# Fitting a minibinder to an LprI-like domain

This site poses a problem of polar chemistry. Its largely helical surface mixes acids and arginines with a few hydrophobic side chains, and any polar group that a binder covers needs a partner to replace the water it loses. The target is a Burkholderiales protein containing a lysozyme inhibitor LprI-like N-terminal domain, and the binder has 64 residues. All structures and binding effects here come from computation, not measurement.

Target sequence: MKRRKLSMILCLAAASVTATANSQEPVCHNDGSGADSAVCAHQGFVRADAQLNDAYRAALDLLGGDTERADARAALVAAQRQWIKFRDADCQVQDRIFQHGTLRAAIVESCLKNLTEQRTKELKALWLP

Starting binder: QKPYISEEDREKLREIYEKYKDDEEHYKDFTPEEKAFLEKLRNKGIKIKSYSGALDKIEEVLKQ

In silico complex, binder last:
Amino acid sequence: MKRRKLSMILCLAAASVTATANSQEPVCHNDGSGADSAVCAHQGFVRADAQLNDAYRAALDLLGGDTERADARAALVAAQRQWIKFRDADCQVQDRIFQHGTLRAAIVESCLKNLTEQRTKELKALWLP
Amino acid sequence: QKPYISEEDREKLREIYEKYKDDEEHYKDFTPEEKAFLEKLRNKGIKIKSYSGALDKIEEVLKQ
């Protein structure tokens, strides 16, 4: 009973928090409002980010495992870390340009989504010079 | 104006960072609970935009 408490308490988050997390997320209604537009654009970016992570892992796996490609794999890791910083900085330009507009958040989220989708295509095409 | 991070939230961020900091790929498949927490912070204005690159951003926040 006592040993169960500590381990089970640390594990309790998995079940209950997962369900609660989904119910706490703002819902995109496509109602045309500025606030809803930002929610919808963010959800699009989150999906694009997940696809980028899948493409990145697939590229690492294709480069992984042998000494012959170890330096190319390390270069990809370094390039991806720099690219993420570039993406966020590049979309900051849009944030400043539209900082007083009602669509500011939606514009920034769409910028992040579009750059992320483009990078995903680049990672999937690494073998096609 | 900088967004505020409570000591409780900062400690949770530190726990996430310590859990994943040694990953050479610098890519994390965060748990659903960790993703929900990071989204909560984003909604408060903390600059953790996505899960890709999140470890570098978390480190920056923790250094403040």

Each step modifies the reference, meaning the best design so far, and is compared with it. Substitutions always refer to the binder.

## Step 1: Y51I

Binder loop residue Tyr51 hydrogen-bonds to target Asp49 through its backbone. With Y51I, the binder is predicted to bind more strongly, and it becomes the reference. Isoleucine keeps that bond, while binder Glu25 loses its salt bridge to target Arg57. These contacts do not explain the gain.

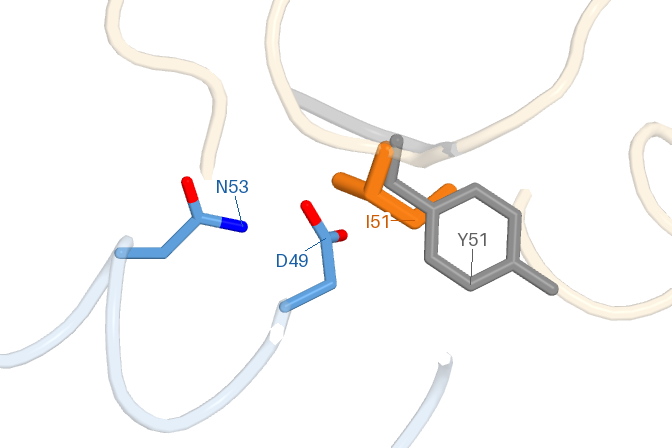
Y51I, with the old side chain in gray, the new one in orange, and target Asp49 and Asn53 in blue. In every panel, a dashed line is a polar contact in that particular model; the text follows the consensus of the predictions, so the two can differ.

## Step 2: H26Y

Binder loop residue His26 rests against target Arg81 and hydrogen-bonds to it. Predicted binding after H26Y is worse than that of the reference. No reliable pose emerges, perhaps because the larger ring cannot reproduce histidine's bonding geometry.

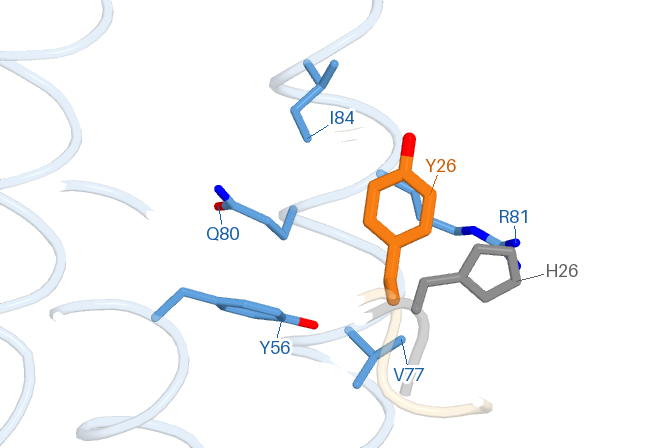
H26Y near target Tyr56, Arg81 and Ile84.

## Step 3: S50G

Binder loop residue Ser50 touches target Phe45 and hydrogen-bonds to target Arg87. S50G makes for an essentially unchanged binder in the model and is not kept. Glycine makes little contact, but new backbone bonds may compensate: binder Lys28 to target Asn53, and binder Lys49 to target Arg87.

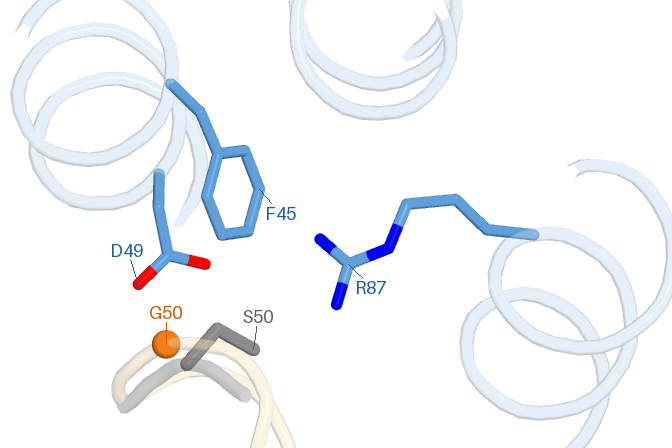
S50G near target Phe45, Asp49 and Arg87.

## Step 4: R42Q

Arg42, in binder helix 2, packs against and hydrogen-bonds to target His42, and forms a salt bridge with target Glu109. R42Q renders the modelled binder far less sticky. Its placement is uncertain, and glutamine may be too short to engage both partners.

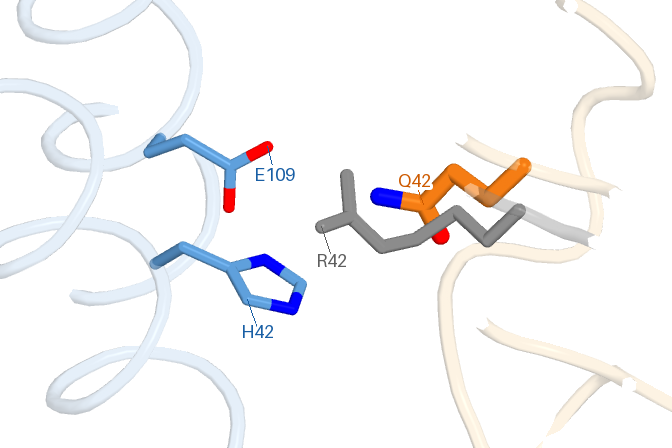
R42Q beside target His42 and Glu109.

## Step 5: E25Q

Binder loop residue Glu25 meets the target through a salt bridge to Arg73, contact with Val77 and a backbone bond to Tyr56. With E25Q, the binder is expected to bind far less strongly. No dependable pose is found. Glutamine is similar in size but neutral, which suggests that the charge matters.

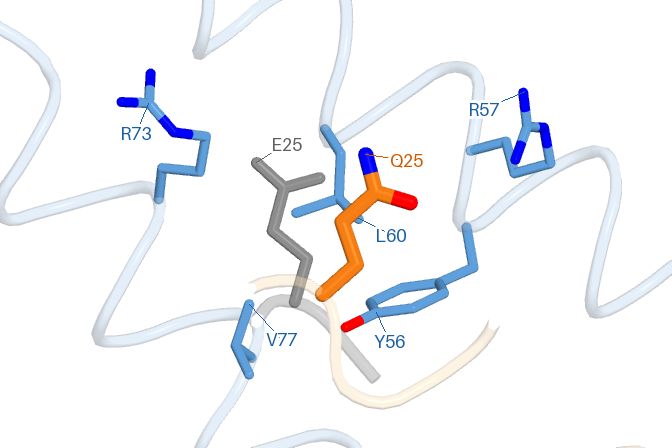
E25Q among target Tyr56, Arg57, Arg73 and Val77.

## Step 6: E39D

Glu39, in binder helix 2, touches and hydrogen-bonds to target His42. Computed binding after E39D is far worse than the reference's. The complex is poorly defined. Aspartate keeps the charge but is one carbon shorter, so reach probably counts.

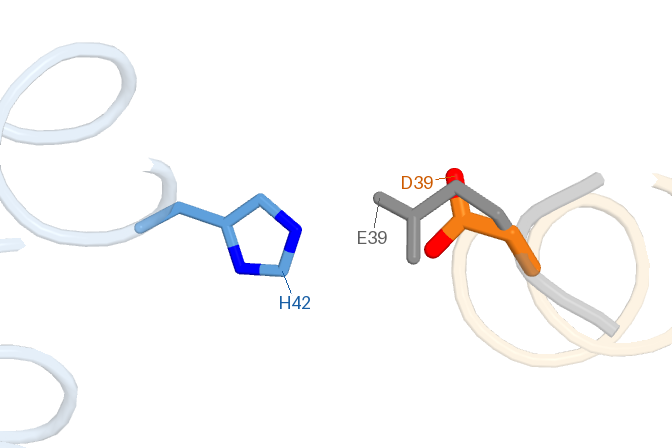
E39D beside target His42.

## Step 7: E39Y

E39Y replaces the same partner of target His42 with an aromatic residue. This makes for a far worse predicted binder. The model settles on no clear arrangement, possibly because a bulky phenol cannot bond where the carboxylate does.

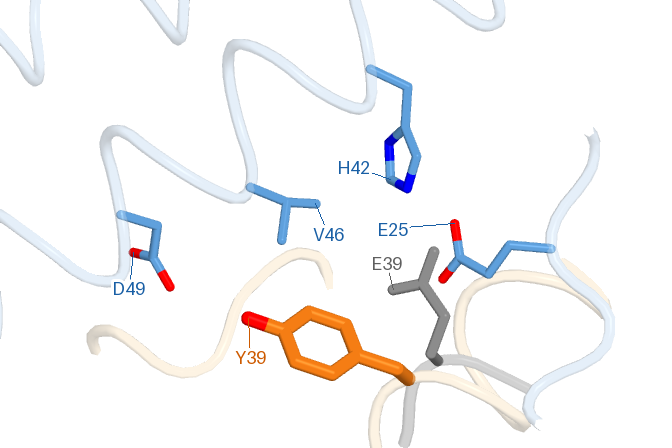
E39Y near target Glu25, His42, Val46 and Asp49.

## Step 8: H26P

H26P puts proline in place of the binder histidine that bonds to target Arg81. The binder is computed to be far less sticky. It has no trustworthy pose; proline lacks histidine's hydrogen-bonding side chain and may also distort the loop.

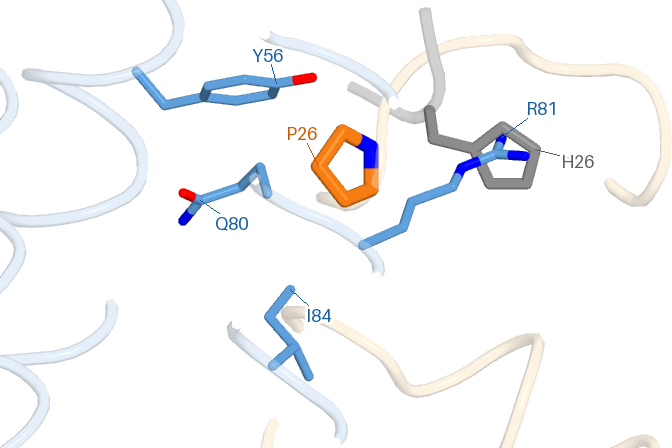
H26P near target Tyr56, Arg81 and Ile84.

## Step 9: E25V

E25V removes the binder carboxylate paired with target Arg73. So changed, the binder is predicted to bind far less strongly. Its contacts cannot be assigned with confidence, but a hydrophobic side chain seems a poor replacement for the charge.

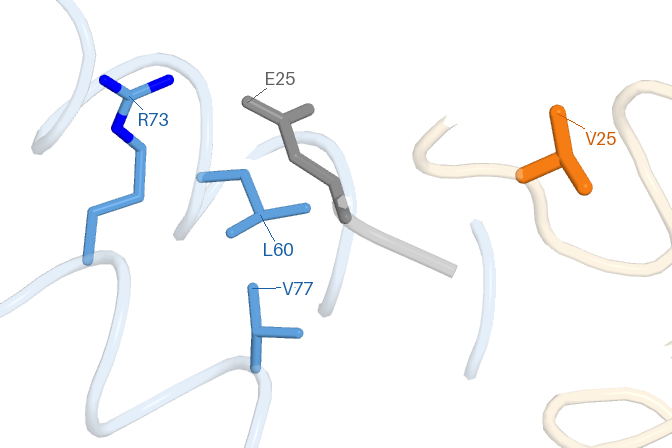
E25V laid onto the earlier design's pose, with target Leu60, Arg73 and Val77.

## Step 10: K57H

Lys57, in binder helix 3, forms a salt bridge with target Asp88. Modelled binding after K57H is better than the reference's, and the substitution is kept. Histidine hydrogen-bonds to the same aspartate. Being less flexible than lysine, it may cost less to hold in place.

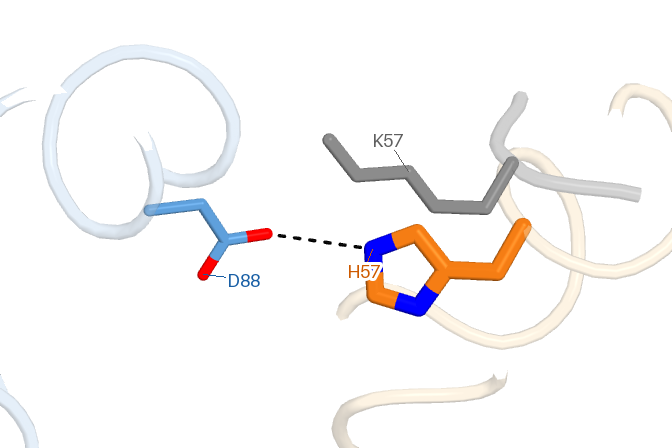
K57H beside target Asp88.

## Step 11: R42L

R42L replaces the binder arginine that links target His42 and Glu109. It makes for a far worse binder in the prediction. Leucine still lies against His42 but bonds to neither partner, and binder Glu39 also loses its hydrogen bond to that histidine. Packing alone appears insufficient.

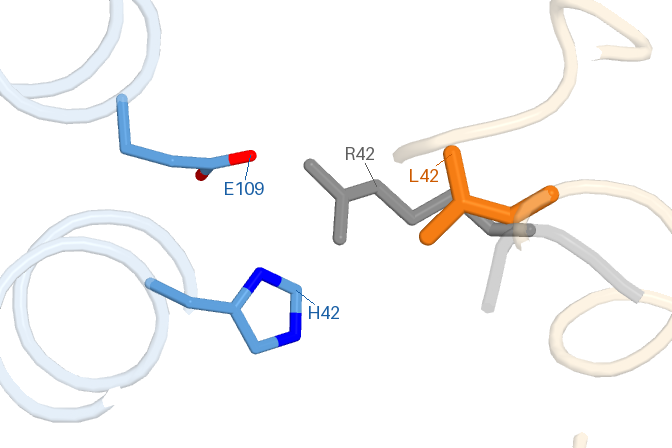
R42L beside target His42 and Glu109.

## Step 12: E39K

E39K reverses the charge of a binder residue that hydrogen-bonds to target His42. This renders the modelled binder less sticky. Lysine instead forms a salt bridge with the target's own Glu25, which apparently does not repay the lost histidine bond.

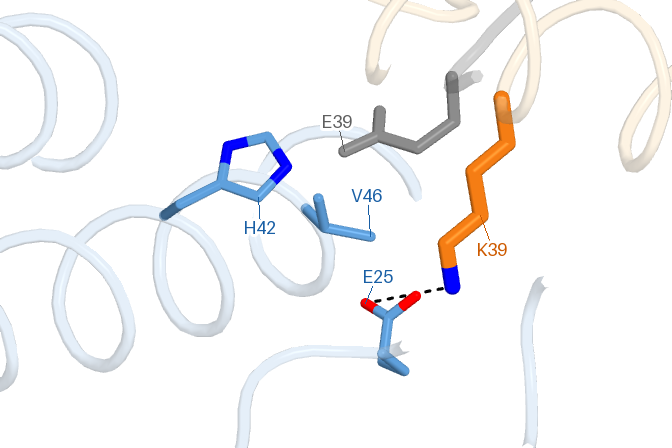
E39K near target Glu25, His42 and Val46.

## Step 13: H26Y, R42K and D56Y

Binder His26 and Asp56, the latter in helix 3, both engage target Arg81, while binder Arg42 holds target His42 and Glu109. Predicted binding after H26Y, R42K and D56Y is far worse than the reference's. No convincing pose remains. Changing both partners of Arg81 may be costly, though only H26Y has been tested alone.

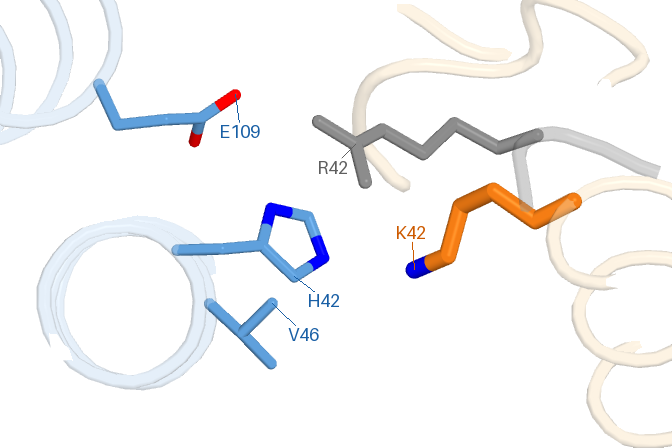
R42K beside target His42, Val46 and Glu109.

## Step 14: E24D

Binder loop residue Glu24 only grazes target Val77. E24D makes for about the same predicted binding and is not kept. Aspartate is equally peripheral, which probably explains the tolerance, although binder Glu25 gains contact with target Arg73.

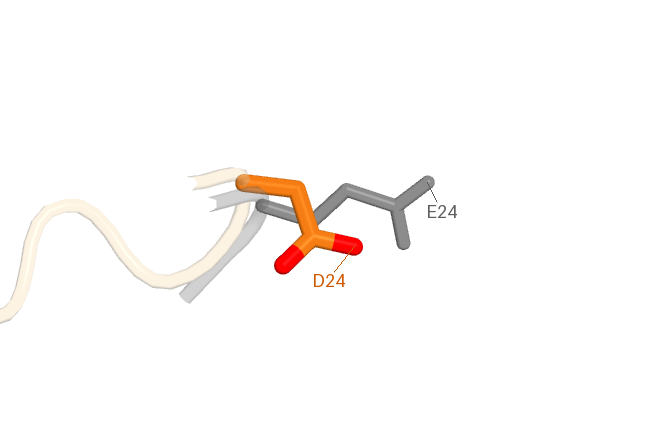
E24D, with no target residue near enough to draw.

## Step 15: K28V, R42Y and K49L

Binder loop residues Lys28 and Lys49 merely brush the target, the former at Arg57 and the latter at Phe45 and Asp88. Binder Arg42 links target His42 and Glu109. Together, K28V, R42Y and K49L render the binder stickier in the model, and all three are carried forward.

Tyr42 hydrogen-bonds to both of arginine's partners and packs against the histidine. Leu49 rests on target Asp88, while Val28 has no consistent contact. Tyrosine seems to preserve the link without a charge, but no single substitution can be credited.

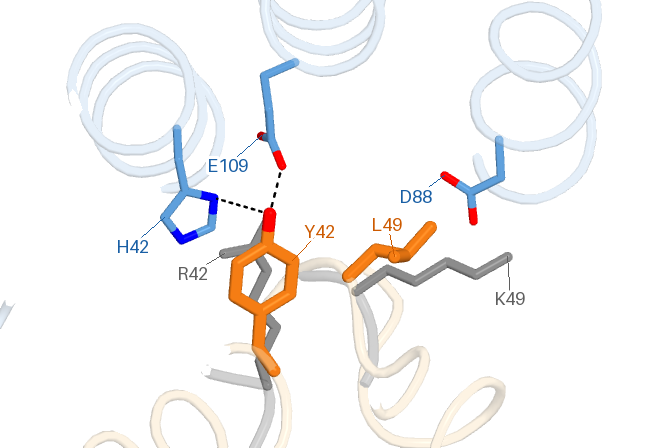
R42Y and K49L with target His42, Asp88 and Glu109.

## Step 16: S50G

In this reference, binder Ser50 still touches target Phe45 and bonds to target Arg87. With S50G, the binder is predicted to bind more strongly, and it becomes the reference.

Glycine itself hardly meets the target. However, binder Val28 gains a backbone bond to target Asn53, and binder Glu25 regains its salt bridge to target Arg57, while binder Ser52 loses a bond to target Arg87. Glycine's flexibility may let the loops settle differently. Its neutral result in step 3 suggests that the benefit depends on the substitutions kept since.

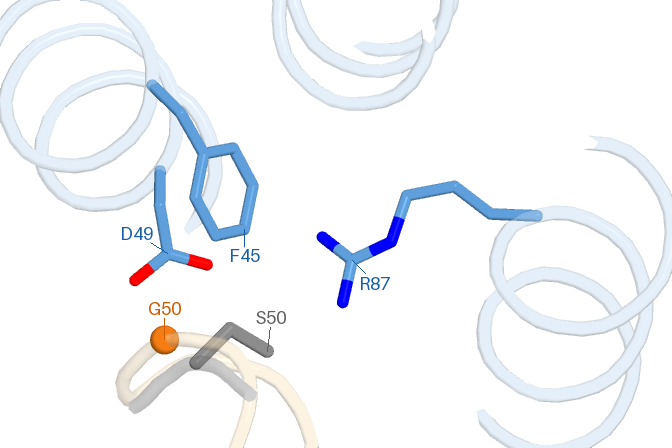
S50G with target Phe45, Asp49 and Arg87.

## Step 17: E25I, K47R and G50Q

Binder Glu25 now contacts target Tyr56, Arg57 and Leu60, whereas binder loop residues Lys47 and Gly50 scarcely reach the target. Computed binding after E25I, K47R and G50Q is far worse than the reference's.

Ile25 keeps the backbone bond and packs against target Leu60 and Val77, but cannot form the salt bridge. Arg47 and Gln50 find no lasting partner, and binder Val28 and Leu49 lose their backbone bonds to the target. Lost charge and lost flexibility may both contribute.

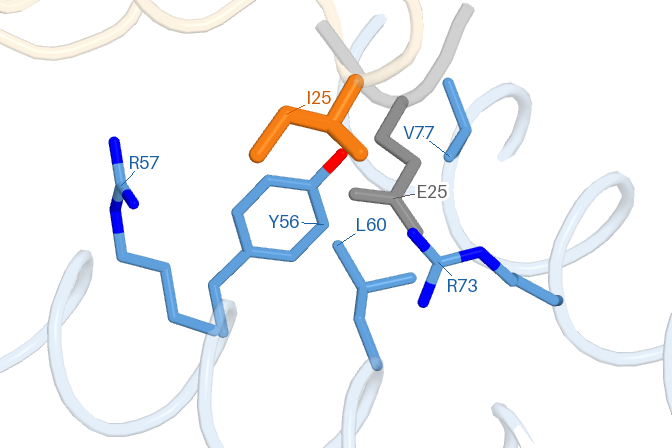
E25I among target Tyr56, Arg57, Leu60 and Val77.

## Step 18: E25V, Y27Q and G50I

Binder loop residue Tyr27 lies across target Asn53, Tyr56 and Arg57; binder Glu25 pairs with that arginine, and Gly50 makes little contact. E25V, Y27Q and G50I make for a far worse predicted binder. The pose is unresolved. E25V was very damaging alone and could suffice, so the effect of the others is unclear.

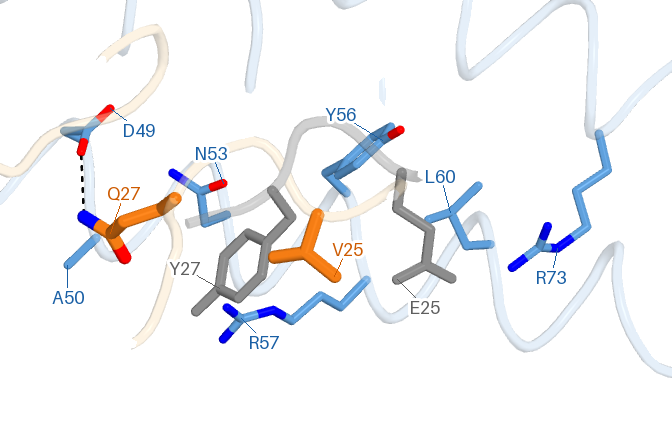
Y27Q and E25V near target Asn53, Tyr56, Arg57 and Arg73.

## Step 19: I51N

Binder Ile51 touches target Asn53 and bonds through its backbone to target Asp49. I51N renders the modelled binder far less sticky. Asparagine still touches Asn53, but binder positions 28, 51 and 52 lose their backbone bonds to the target. Isoleucine may help hold the loop in a shape that presents those backbone groups.

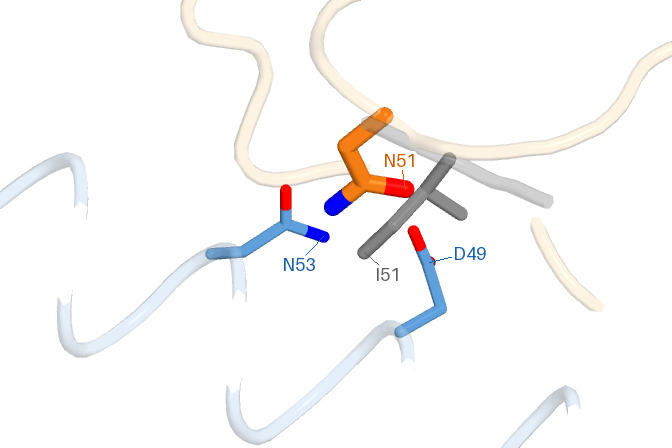
I51N beside target Asp49 and Asn53.

## The resulting design

The best design comes from step 16 and carries K28V, R42Y, K49L, S50G, Y51I and K57H. It is predicted to bind far better than the start, with a confidently modelled interface.

Final binder: QKPYISEEDREKLREIYEKYKDDEEHYVDFTPEEKAFLEKLYNKGIKILGISGALDHIEEVLKQ

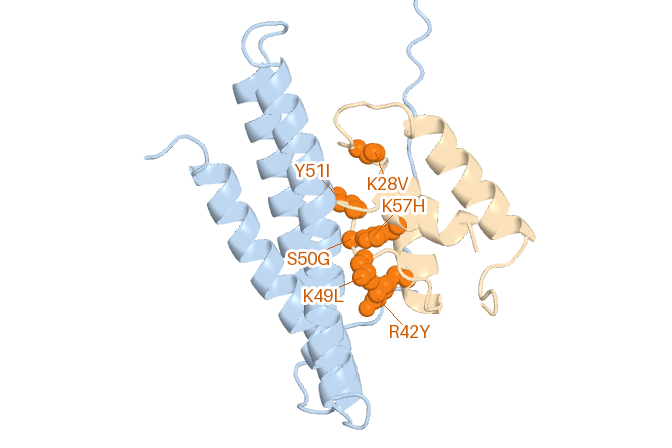
The final complex, with the target pale blue, the binder pale orange and side chains that differ from the start as orange spheres.

## What this target wants from a binder

The predictions favor polar partners with suitable charge and reach. The target's arginines are served by binder Glu25, at Arg57 or Arg73, and by binder His26 and Asp56, at Arg81. Target His42 prefers a full-length glutamate at binder position 39, plus a long hydrogen-bonding side chain at binder position 42, tyrosine or arginine, that also reaches target Glu109. Facing target Asp88, histidine is favored over lysine at binder position 57.

The binder's loops supply the rest. Tyr27 provides packing, though it is never varied alone. Leu49, Gly50, Ile51 and Ser52 form a stretch whose backbone bonds to target Arg87 and Asp49, and binder Val28 adds a backbone bond to target Asn53.

The predictions argue against neutralizing binder Glu25, replacing His26 or Glu39, putting glutamine or leucine at position 42, or trading Ile51 for a small polar residue such as asparagine.